Shaping an antibody against a Deinococcus DUF104 protein

A histidine near the end of the target's last helix offers a binder a flat ring to lean on and nitrogens for hydrogen bonding. A second histidine sits one turn earlier, and the site runs back along the helix to neighbouring strands and loops. The target is a DUF104 domain-containing protein from Deinococcus, possibly just one domain of it, and the binder is an antibody Fv.

The target sequence: MVLKTEVYRGKTIEVRAVAAHEPEVVGSGVVGSMVEVLIDGQATAGPQPLPTLDVMEIYLQSARNHIDHTQ

The starting design: VH: EVQLLESGGGLVQPGGSLRLSCAASGFYGILSYDNWVRQAPGKGLEWVSSIEIPSGGTYYADSLKGRFTISRDNSKNTLYLQMNSLRAEDTAVYYCARSKPLYIDIWGQGTLVTVSS VL: QSVLTQPPSASGTPGQRVTISCTGTSSNVDALPSVSWYQQLPGTAPKLLIYGNSLRASGVPNRFSGSKSGTSASLAISGLRSEDFADYYCGTLDSSSWSWVFGGGTRLEIK

Predicted starting complex, target first:
Amino acid sequence: MVLKTEVYRGKTIEVRAVAAHEPEVVGSGVVGSMVEVLIDGQATAGPQPLPTLDVMEIYLQSARNHIDHTQ
Amino acid sequence: EVQLLESGGGLVQPGGSLRLSCAASGFYGILSYDNWVRQAPGKGLEWVSSIEIPSGGTYYADSLKGRFTISRDNSKNTLYLQMNSLRAEDTAVYYCARSKPLYIDIWGQGTLVTVSS
Amino acid sequence: QSVLTQPPSASGTPGQRVTISCTGTSSNVDALPSVSWYQQLPGTAPKLLIYGNSLRASGVPNRFSGSKSGTSASLAISGLRSEDFADYYCGTLDSSSWSWVFGGGTRLEIK
Repeated sequence: MVLKTEVYRGKTIEVRAVAAHEPEVVGSGVVGSMVEVLIDGQATAGPQPLPTLDVMEIYLQSARNHIDHTQ
Repeated sequence: EVQLLESGGGLVQPGGSLRLSCAASGFYGILSYDNWVRQAPGKGLEWVSSIEIPSGGTYYADSLKGRFTISRDNSKNTLYLQMNSLRAEDTAVYYCARSKPLYIDIWGQGTLVTVSS
Repeated sequence: QSVLTQPPSASGTPGQRVTISCTGTSSNVDALPSVSWYQQLPGTAPKLLIYGNSLRASGVPNRFSGSKSGTSASLAISGLRSEDFADYYCGTLDSSSWSWVFGGGTRLEIK
């Protein structure tokens, strides 16, 4: 469900697994979870592929940048 | 299906100004960034600028900062690039492109800017 | 002057395999799993082939594959066909500036 949570400048960033995905949608093979990125419970980007856990940092930094631009 | 269409390219003298537009048709869903990427004749791709959707946060290549301004009209789903103090080295095809955090997945067909006396 | 280094050209014959290298730094290629590869056919816009270091975009044949080790990434094309004649660019996020950087491009010729 929730794969990662972080508090950044008083906002809660969550990366959540999205229910079932079709393998063909995200390239030629079985891909890991599809995820959503949420800030204080509101989705800021639609479903994104999470092929490996180290991709998580890209989504977290994108969320931090978003928070920085809206402060 | 989303399509991007650039316009506003043309011939301009050094020191001149030009405003590029990129109209989106169709709905892409939640977008993270709009981008300008340019390609000088016979050369490679060069990222110019990005704007985060919907926050409006902007990013620029260091060499172009101060001369170019990226902006977006969210109600018209239209991206702009204001180019001032143009130089011969700014001659290029300018692509608009949409990206998610991990990759750039949608490209327009480009608009040619020629800066020449 | 490109941030990422690619060979300017590569060649192969139909049916063979070719690889195209992309060398960067600890702040870009080796910092985030964000290496992507773009194909630009003559006279056309770039098209995404590979993202996340090794994932194929929708509709891209499995004879295209990507890999990364350290500060170096590679695009491999097996079963070469005449339609693979194009320029190929690597791109990635730079972790220090949060901006895209590209290689100078590799022109692949099919002989």

Residues are numbered sequentially along each chain, rather than by an antibody scheme. All structures and binding effects here are computed and would need confirming by experiment.

1. Is it true that changing heavy-chain glutamate 52 to alanine and serine 55 to glycine leaves binding unaffected? In CDR-H2, Glu52 hydrogen-bonds to target His66 and His69, while Ser55 grazes both and Thr70. Yes, predicted binding is essentially unchanged, and the starting design stays. The pose shifts: the new residues only brush the helix, while heavy-chain Ile30, Leu31 and Pro54 settle against target His66, Ser62 and His69, respectively. That packing may offset the lost bonds.

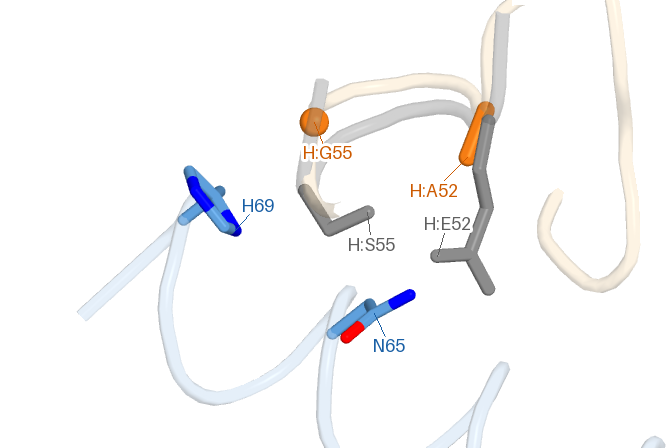
Heavy-chain glutamate 52 to alanine and serine 55 to glycine near target Asn65 and His69, with the old binder laid onto the new pose (old side chains gray, new orange, target blue). Throughout, dashed lines are the polar contacts of just the one model drawn; only those that persist from model to model count as bonds in the text.

2. Does changing light-chain leucine 55 to lysine and tryptophan 98 to leucine affect binding? Leu55 in CDR-L2 rests on target Pro51, and Trp98 in CDR-L3 covers target Ile58, Gln61, Ser62 and Asn65. It seems to: predicted binding weakens, and the model cannot place the variant reliably. A charge beside the proline or the loss of the broad ring could be responsible.

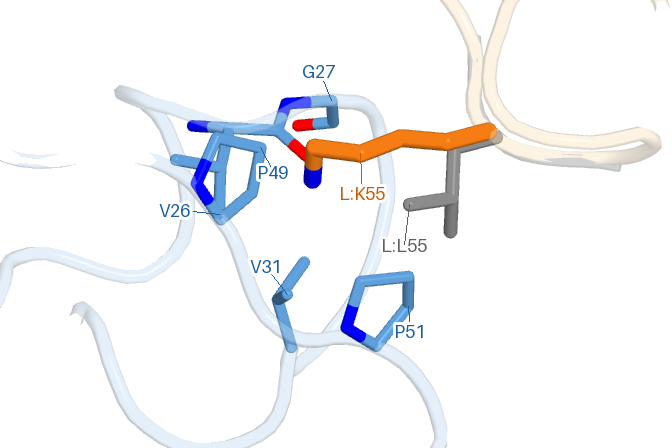
Light-chain leucine 55 to lysine, overlaid on the earlier pose near target Pro49 and Pro51.

3. Does changing heavy-chain serine 32 to isoleucine and light-chain tyrosine 51 to glutamine undermine the best design so far? Ser32 in CDR-H1 has no lasting target contact, while the framework's Tyr51 lies against target Pro49. Yes, predicted binding falls, and the pose becomes uncertain. Aromatic rings pair well with proline, so losing the tyrosine is a plausible cause, though the isoleucine may share the blame.

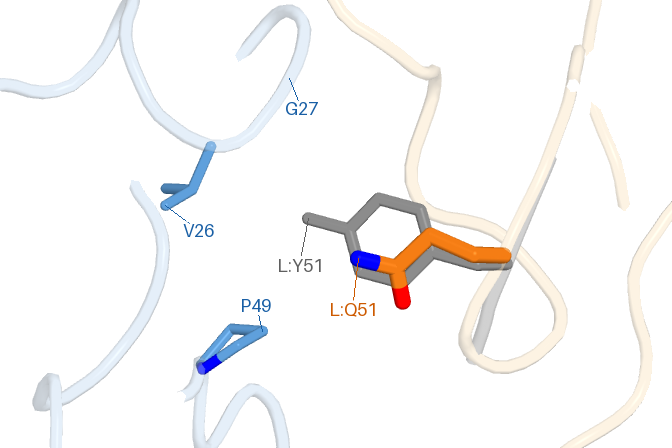
Light-chain tyrosine 51 to glutamine, overlaid on the earlier pose near target Val26, Gly27 and Pro49.

4. Assume we change light-chain arginine 56 to glycine, at a CDR-L2 position with no consistent target contact. Is binding predicted to drop? No, it stays about level, and the change is not kept. Glycine makes no lasting contact either, so this side chain probably matters little to the interface.

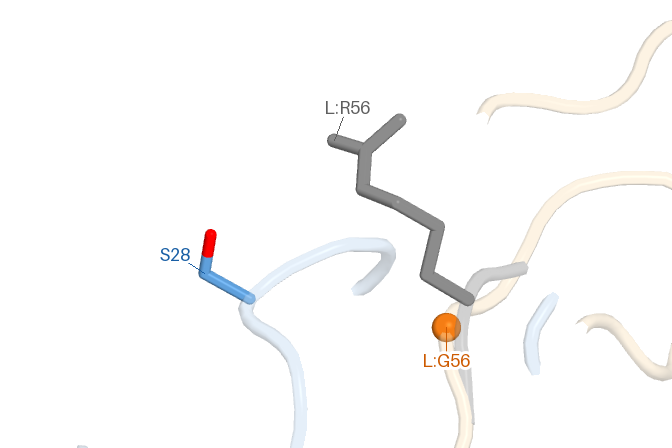
Light-chain arginine 56 to glycine, with target Ser28.

5. Does changing heavy-chain serine 55 to threonine hurt or help? The serine lightly touches target His66, His69 and Thr70. It hurts, by prediction, and no dependable pose emerges. Since glycine was tolerated here alongside Ala52, the position may simply lack room for a branched side chain.

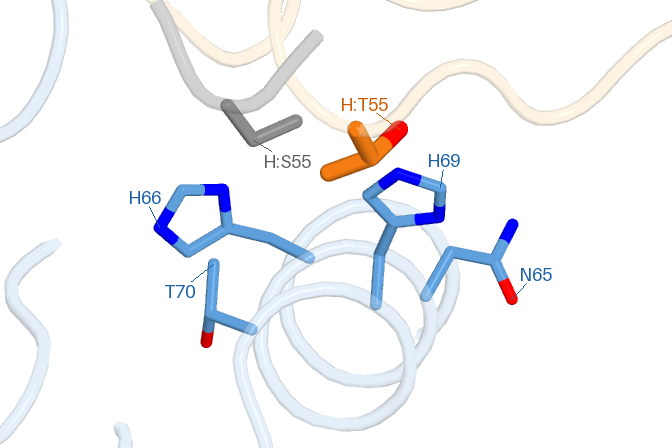
Heavy-chain serine 55 to threonine, with target Asn65, His66, His69 and Thr70.

6. Suppose someone claims that changing heavy-chain glycine 57 to glutamine, where CDR-H2 skims target His69, makes a better binder. Should we agree? No, it is predicted to bind worse. With the pose in doubt, we can only infer that a long side chain crowds the histidine or disturbs the loop.

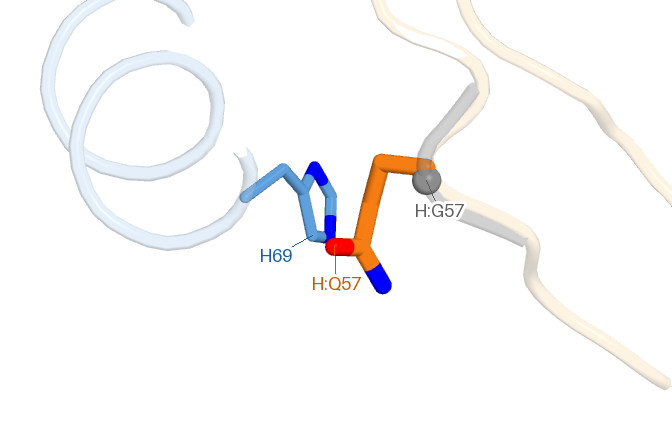
Heavy-chain glycine 57 to glutamine, overlaid on the earlier pose beside target His69.

7. Is it true that changing heavy-chain tyrosine 59 to phenylalanine makes no difference? This CDR-H2 ring leans on target His69. No, binding is expected to drop, and the placement is uncertain. Only a hydroxyl is removed, and it had no evident hydrogen bond to the target, so the contacts do not explain the loss.

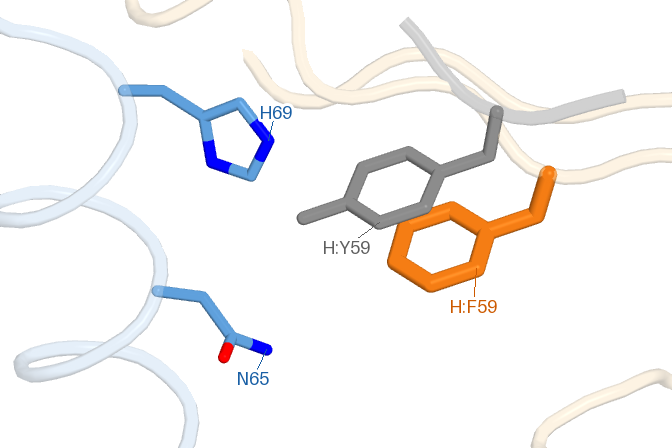
Heavy-chain tyrosine 59 to phenylalanine, with target Asn65 and His69.

8. Does changing heavy-chain tyrosine 33 to asparagine affect binding? This CDR-H1 tyrosine hydrogen-bonds to target Ser62. It seems to: predicted binding improves, making this the best design so far. Asn33 only grazes target His66, and heavy-chain Tyr59 stops packing on His69. However, heavy-chain Ile30 gains target Ile39, and Leu31 gains Ser62 and Ala63. Removing the bulky ring probably lets these hydrophobic neighbours sit closer.

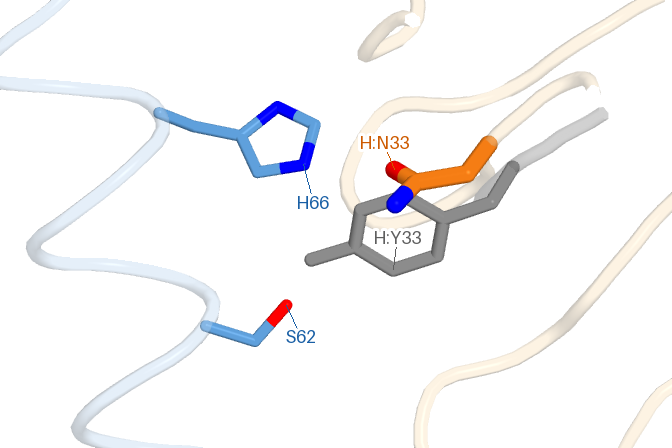
Heavy-chain tyrosine 33 to asparagine, with target Ser62 and His66.

9. With Asn33 carried forward, does changing heavy-chain glycine 57 to alanine undermine the design? The glycine still just reaches target His69. Yes, predicted binding falls sharply, with no trustworthy pose. In this version of the loop, even a methyl group may be hard to accommodate.

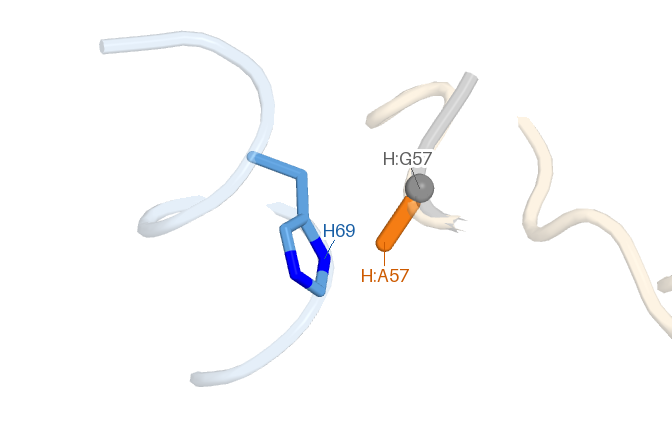
Heavy-chain glycine 57 to alanine, overlaid on the earlier pose beside target His69.

10. Assume we change heavy-chain glutamate 52 to tyrosine. The glutamate now lies against target Asn65, His66 and His69, hydrogen-bonding to the last. Is binding predicted to drop? Yes, and the pose is unresolved. A bulky, neutral ring is probably a poor substitute for a carboxylate beside these histidines.

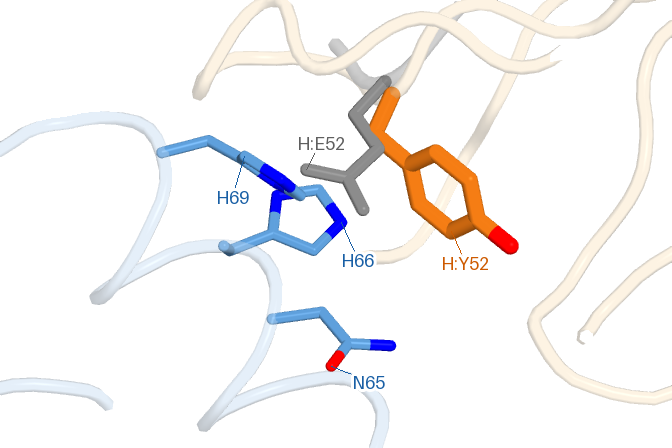
Heavy-chain glutamate 52 to tyrosine, overlaid on the earlier pose near target Asn65, His66 and His69.

11. Does changing heavy-chain lysine 100 to leucine hurt or help? This CDR-H3 lysine brushes target Ala45 and Gln48. Neither, in the model, so the lysine stays. Leucine makes only glancing contact with Gln48, while heavy-chain Ile30 trades its packing on target Ile39 for a backbone hydrogen bond with Ala45. The exchange appears roughly even.

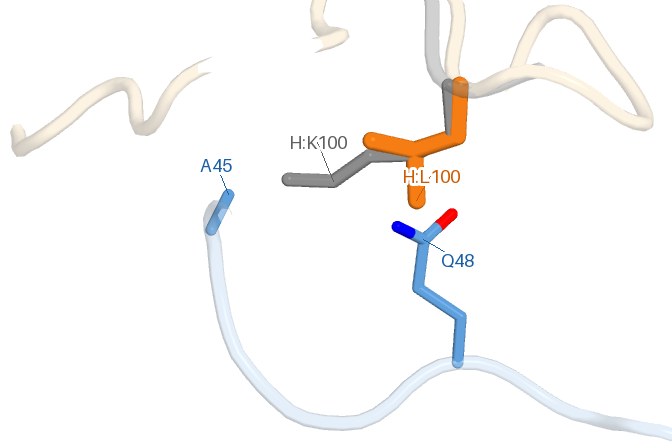
Heavy-chain lysine 100 to leucine, with target Ala45 and Gln48.

12. The next claim is that changing heavy-chain proline 54 to valine, where CDR-H2 grazes target His66, gives a better binder. Agree or disagree? Agree: predicted binding rises, and this becomes the best design so far. Val54 sits against His66, and heavy-chain Tyr59 returns to His69, although heavy-chain Leu31 and Glu52 lose some packing. Valine's branched side chain may cover the histidine better, and removing proline may also free the backbone.

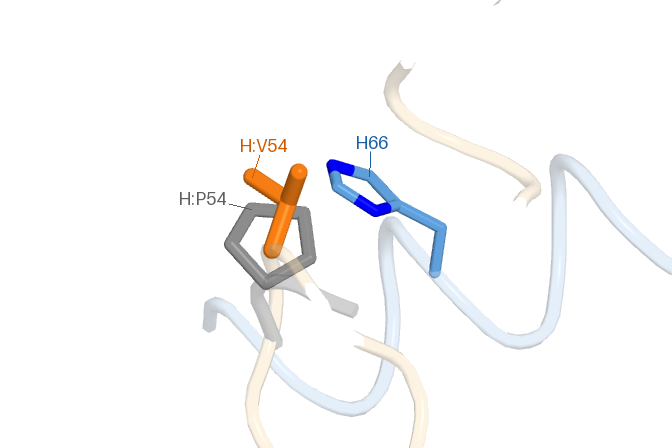
Heavy-chain proline 54 to valine, with target His66.

13. With Asn33 and Val54 in place, is it true that changing heavy-chain glutamate 52 to alanine leaves binding unaffected? The glutamate hydrogen-bonds to target His69. No, predicted binding drops steeply, and no reliable pose is found. This design seems to depend on that polar anchor. The first variant tolerated alanine, but with different neighbours, including Gly55, and a shifted pose.

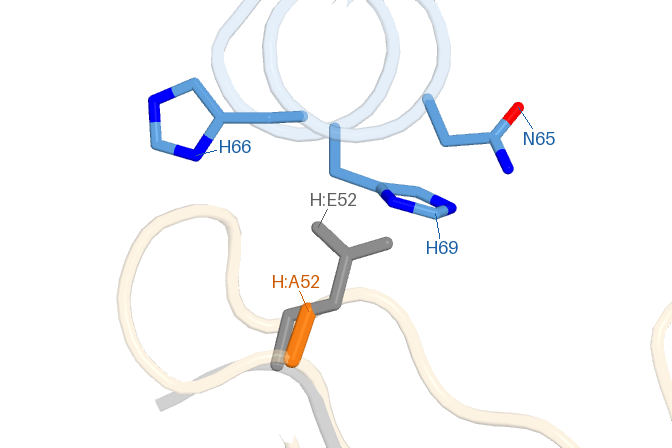
Heavy-chain glutamate 52 to alanine, overlaid on the earlier pose near target Asn65, His66 and His69.

14. Does changing heavy-chain serine 32 to threonine and glycine 57 to alanine affect binding? Ser32 has no lasting target contact, and Gly57 skims target His69. It seems to: predicted binding improves, and both changes join the best design so far. Thr32 still makes no consistent contact, while Ala57 rests on His69 as heavy-chain Tyr59 leaves it. Heavy-chain Glu52 moves its hydrogen bond to target His66, and Ile30 gains a backbone bond with target Ala43. Alanine alone fared much worse earlier, so Thr32, Val54 or both may help it fit. Neither new change can take sole credit.

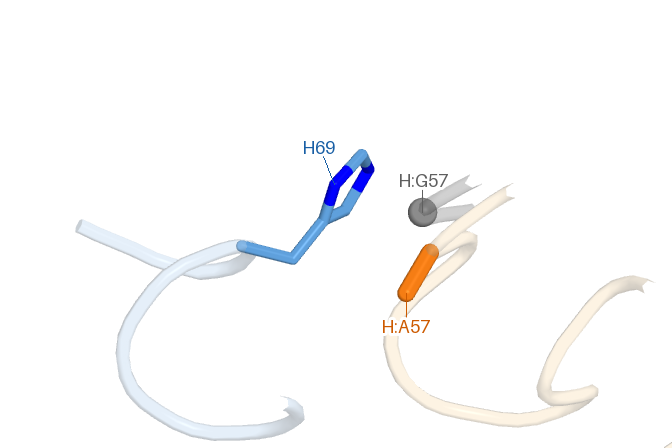
Heavy-chain glycine 57 to alanine, with target His69.

15. Does changing heavy-chain alanine 57 to threonine undermine its fit against target His69? Yes, predicted binding is far weaker. Thr57 holds no steady contact, and heavy-chain Glu52 and Ser55 lose their bond and packing, respectively, with target His66. The larger, branched residue probably pushes the loop off the helix.

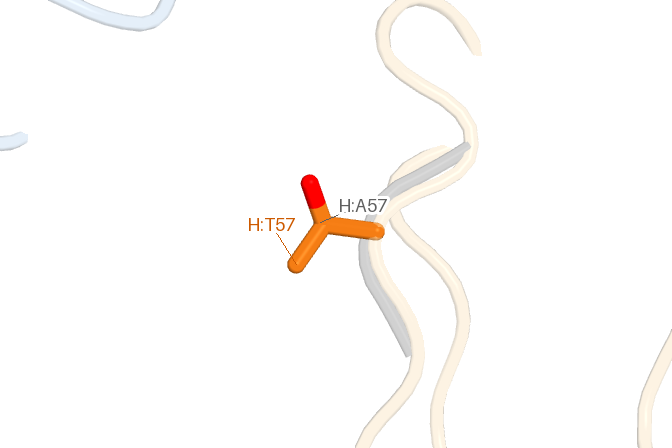
Heavy-chain alanine 57 to threonine, with the old binder laid onto the new pose and no target residue near enough to draw.

16. Assume we change heavy-chain tyrosine 103 to glycine, removing a CDR-H3 ring that lies on target Pro49. Is binding predicted to drop? Yes, by a wide margin. The proline contact disappears, and CDR-H1 rearranges: Leu31 gains target Ala45, Gln48 and Tyr59, but Ile30 loses target Leu38, Ile39 and Gln42. The ring may both cover the proline and steady the surrounding loops.

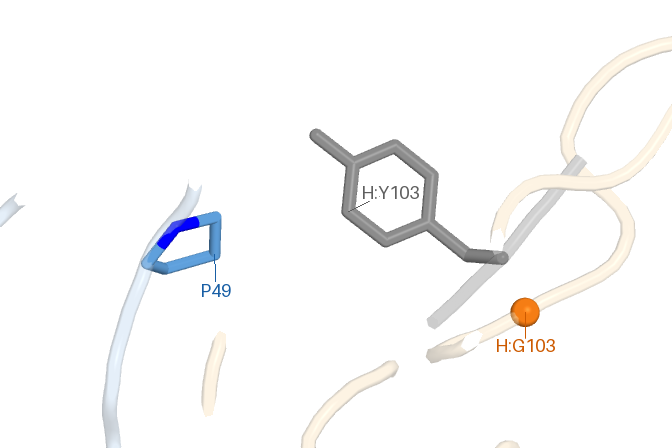
Heavy-chain tyrosine 103 to glycine, with target Pro49.

17. Consider the claim that changing heavy-chain glutamate 52 to leucine and tyrosine 59 to serine makes a better binder. Glu52 packs against and hydrogen-bonds to target His66, while Tyr59 brushes Asn65. Agree or disagree? Disagree: predicted binding is far worse, and the pose is uncertain. Leucine cannot make the glutamate's bond, but both positions have also suffered from single changes, so either could contribute.

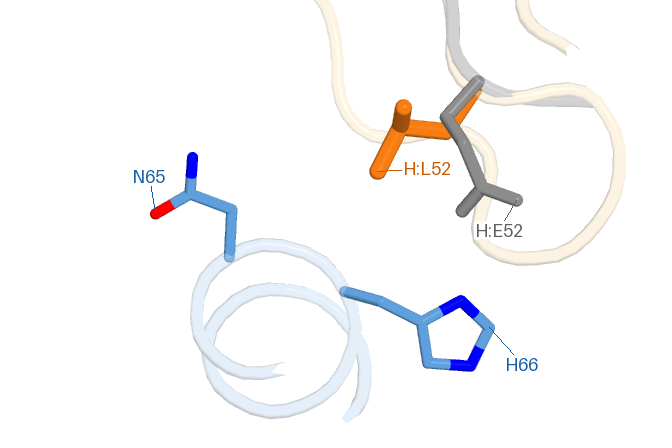
Heavy-chain glutamate 52 to leucine, overlaid on the earlier pose near target Asn65 and His66.

The best design overall is variant 14, which carries heavy-chain Thr32, Asn33, Val54 and Ala57. It is predicted to bind far better than the start, with a confidently modelled interface.

The final design: VH: EVQLLESGGGLVQPGGSLRLSCAASGFYGILTNDNWVRQAPGKGLEWVSSIEIVSGATYYADSLKGRFTISRDNSKNTLYLQMNSLRAEDTAVYYCARSKPLYIDIWGQGTLVTVSS VL: QSVLTQPPSASGTPGQRVTISCTGTSSNVDALPSVSWYQQLPGTAPKLLIYGNSLRASGVPNRFSGSKSGTSASLAISGLRSEDFADYYCGTLDSSSWSWVFGGGTRLEIK

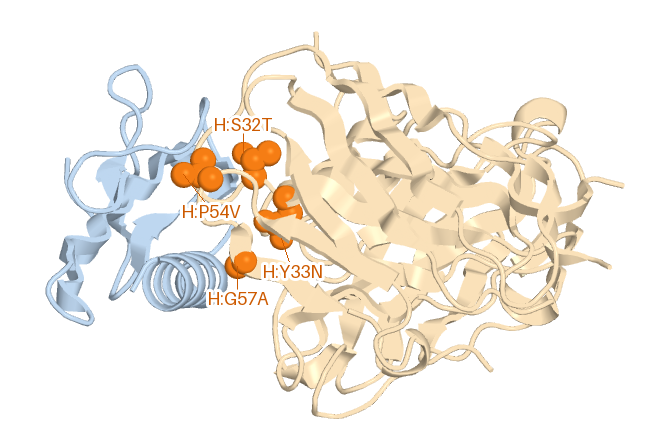
The whole final complex, with the target pale blue, the binder pale orange and the side chains that differ from the start as orange spheres.

So what does this target want? At its His66 and His69, the predictions favor a compact heavy-chain CDR-H2. Glu52 hydrogen-bonds to His66, Val54 packs against it, and the backbones of Ser55 and Gly56 bond to His69. Position 57 should stay small, with alanine favored only in the company of Thr32 and Val54.

In heavy-chain CDR-H1, the predictions favor asparagine over tyrosine at 33. Hydrophobic Ile30 spreads over the target's strand and loop from Leu38 to Thr44, while Leu31 meets Val37, Thr44 and Ser62.

The rest of the modelled interface relies on rings and hydrophobic side chains. Heavy-chain Tyr103 and light-chain Tyr51 cover target Pro49, and heavy-chain Leu102 and light-chain Leu55 meet target Pro51. Heavy-chain Pro101 and light-chain Leu32, Pro33 and Trp98 line the helix. Of these, only Tyr103 was changed alone.

The predictions argue against stripping away those rings, replacing heavy-chain Glu52 or Tyr59, or putting threonine at heavy-chain 55 or anything larger than alanine at 57. They also favor judging each change among its neighbours, since the same alanine can be costly in one design and fit in another.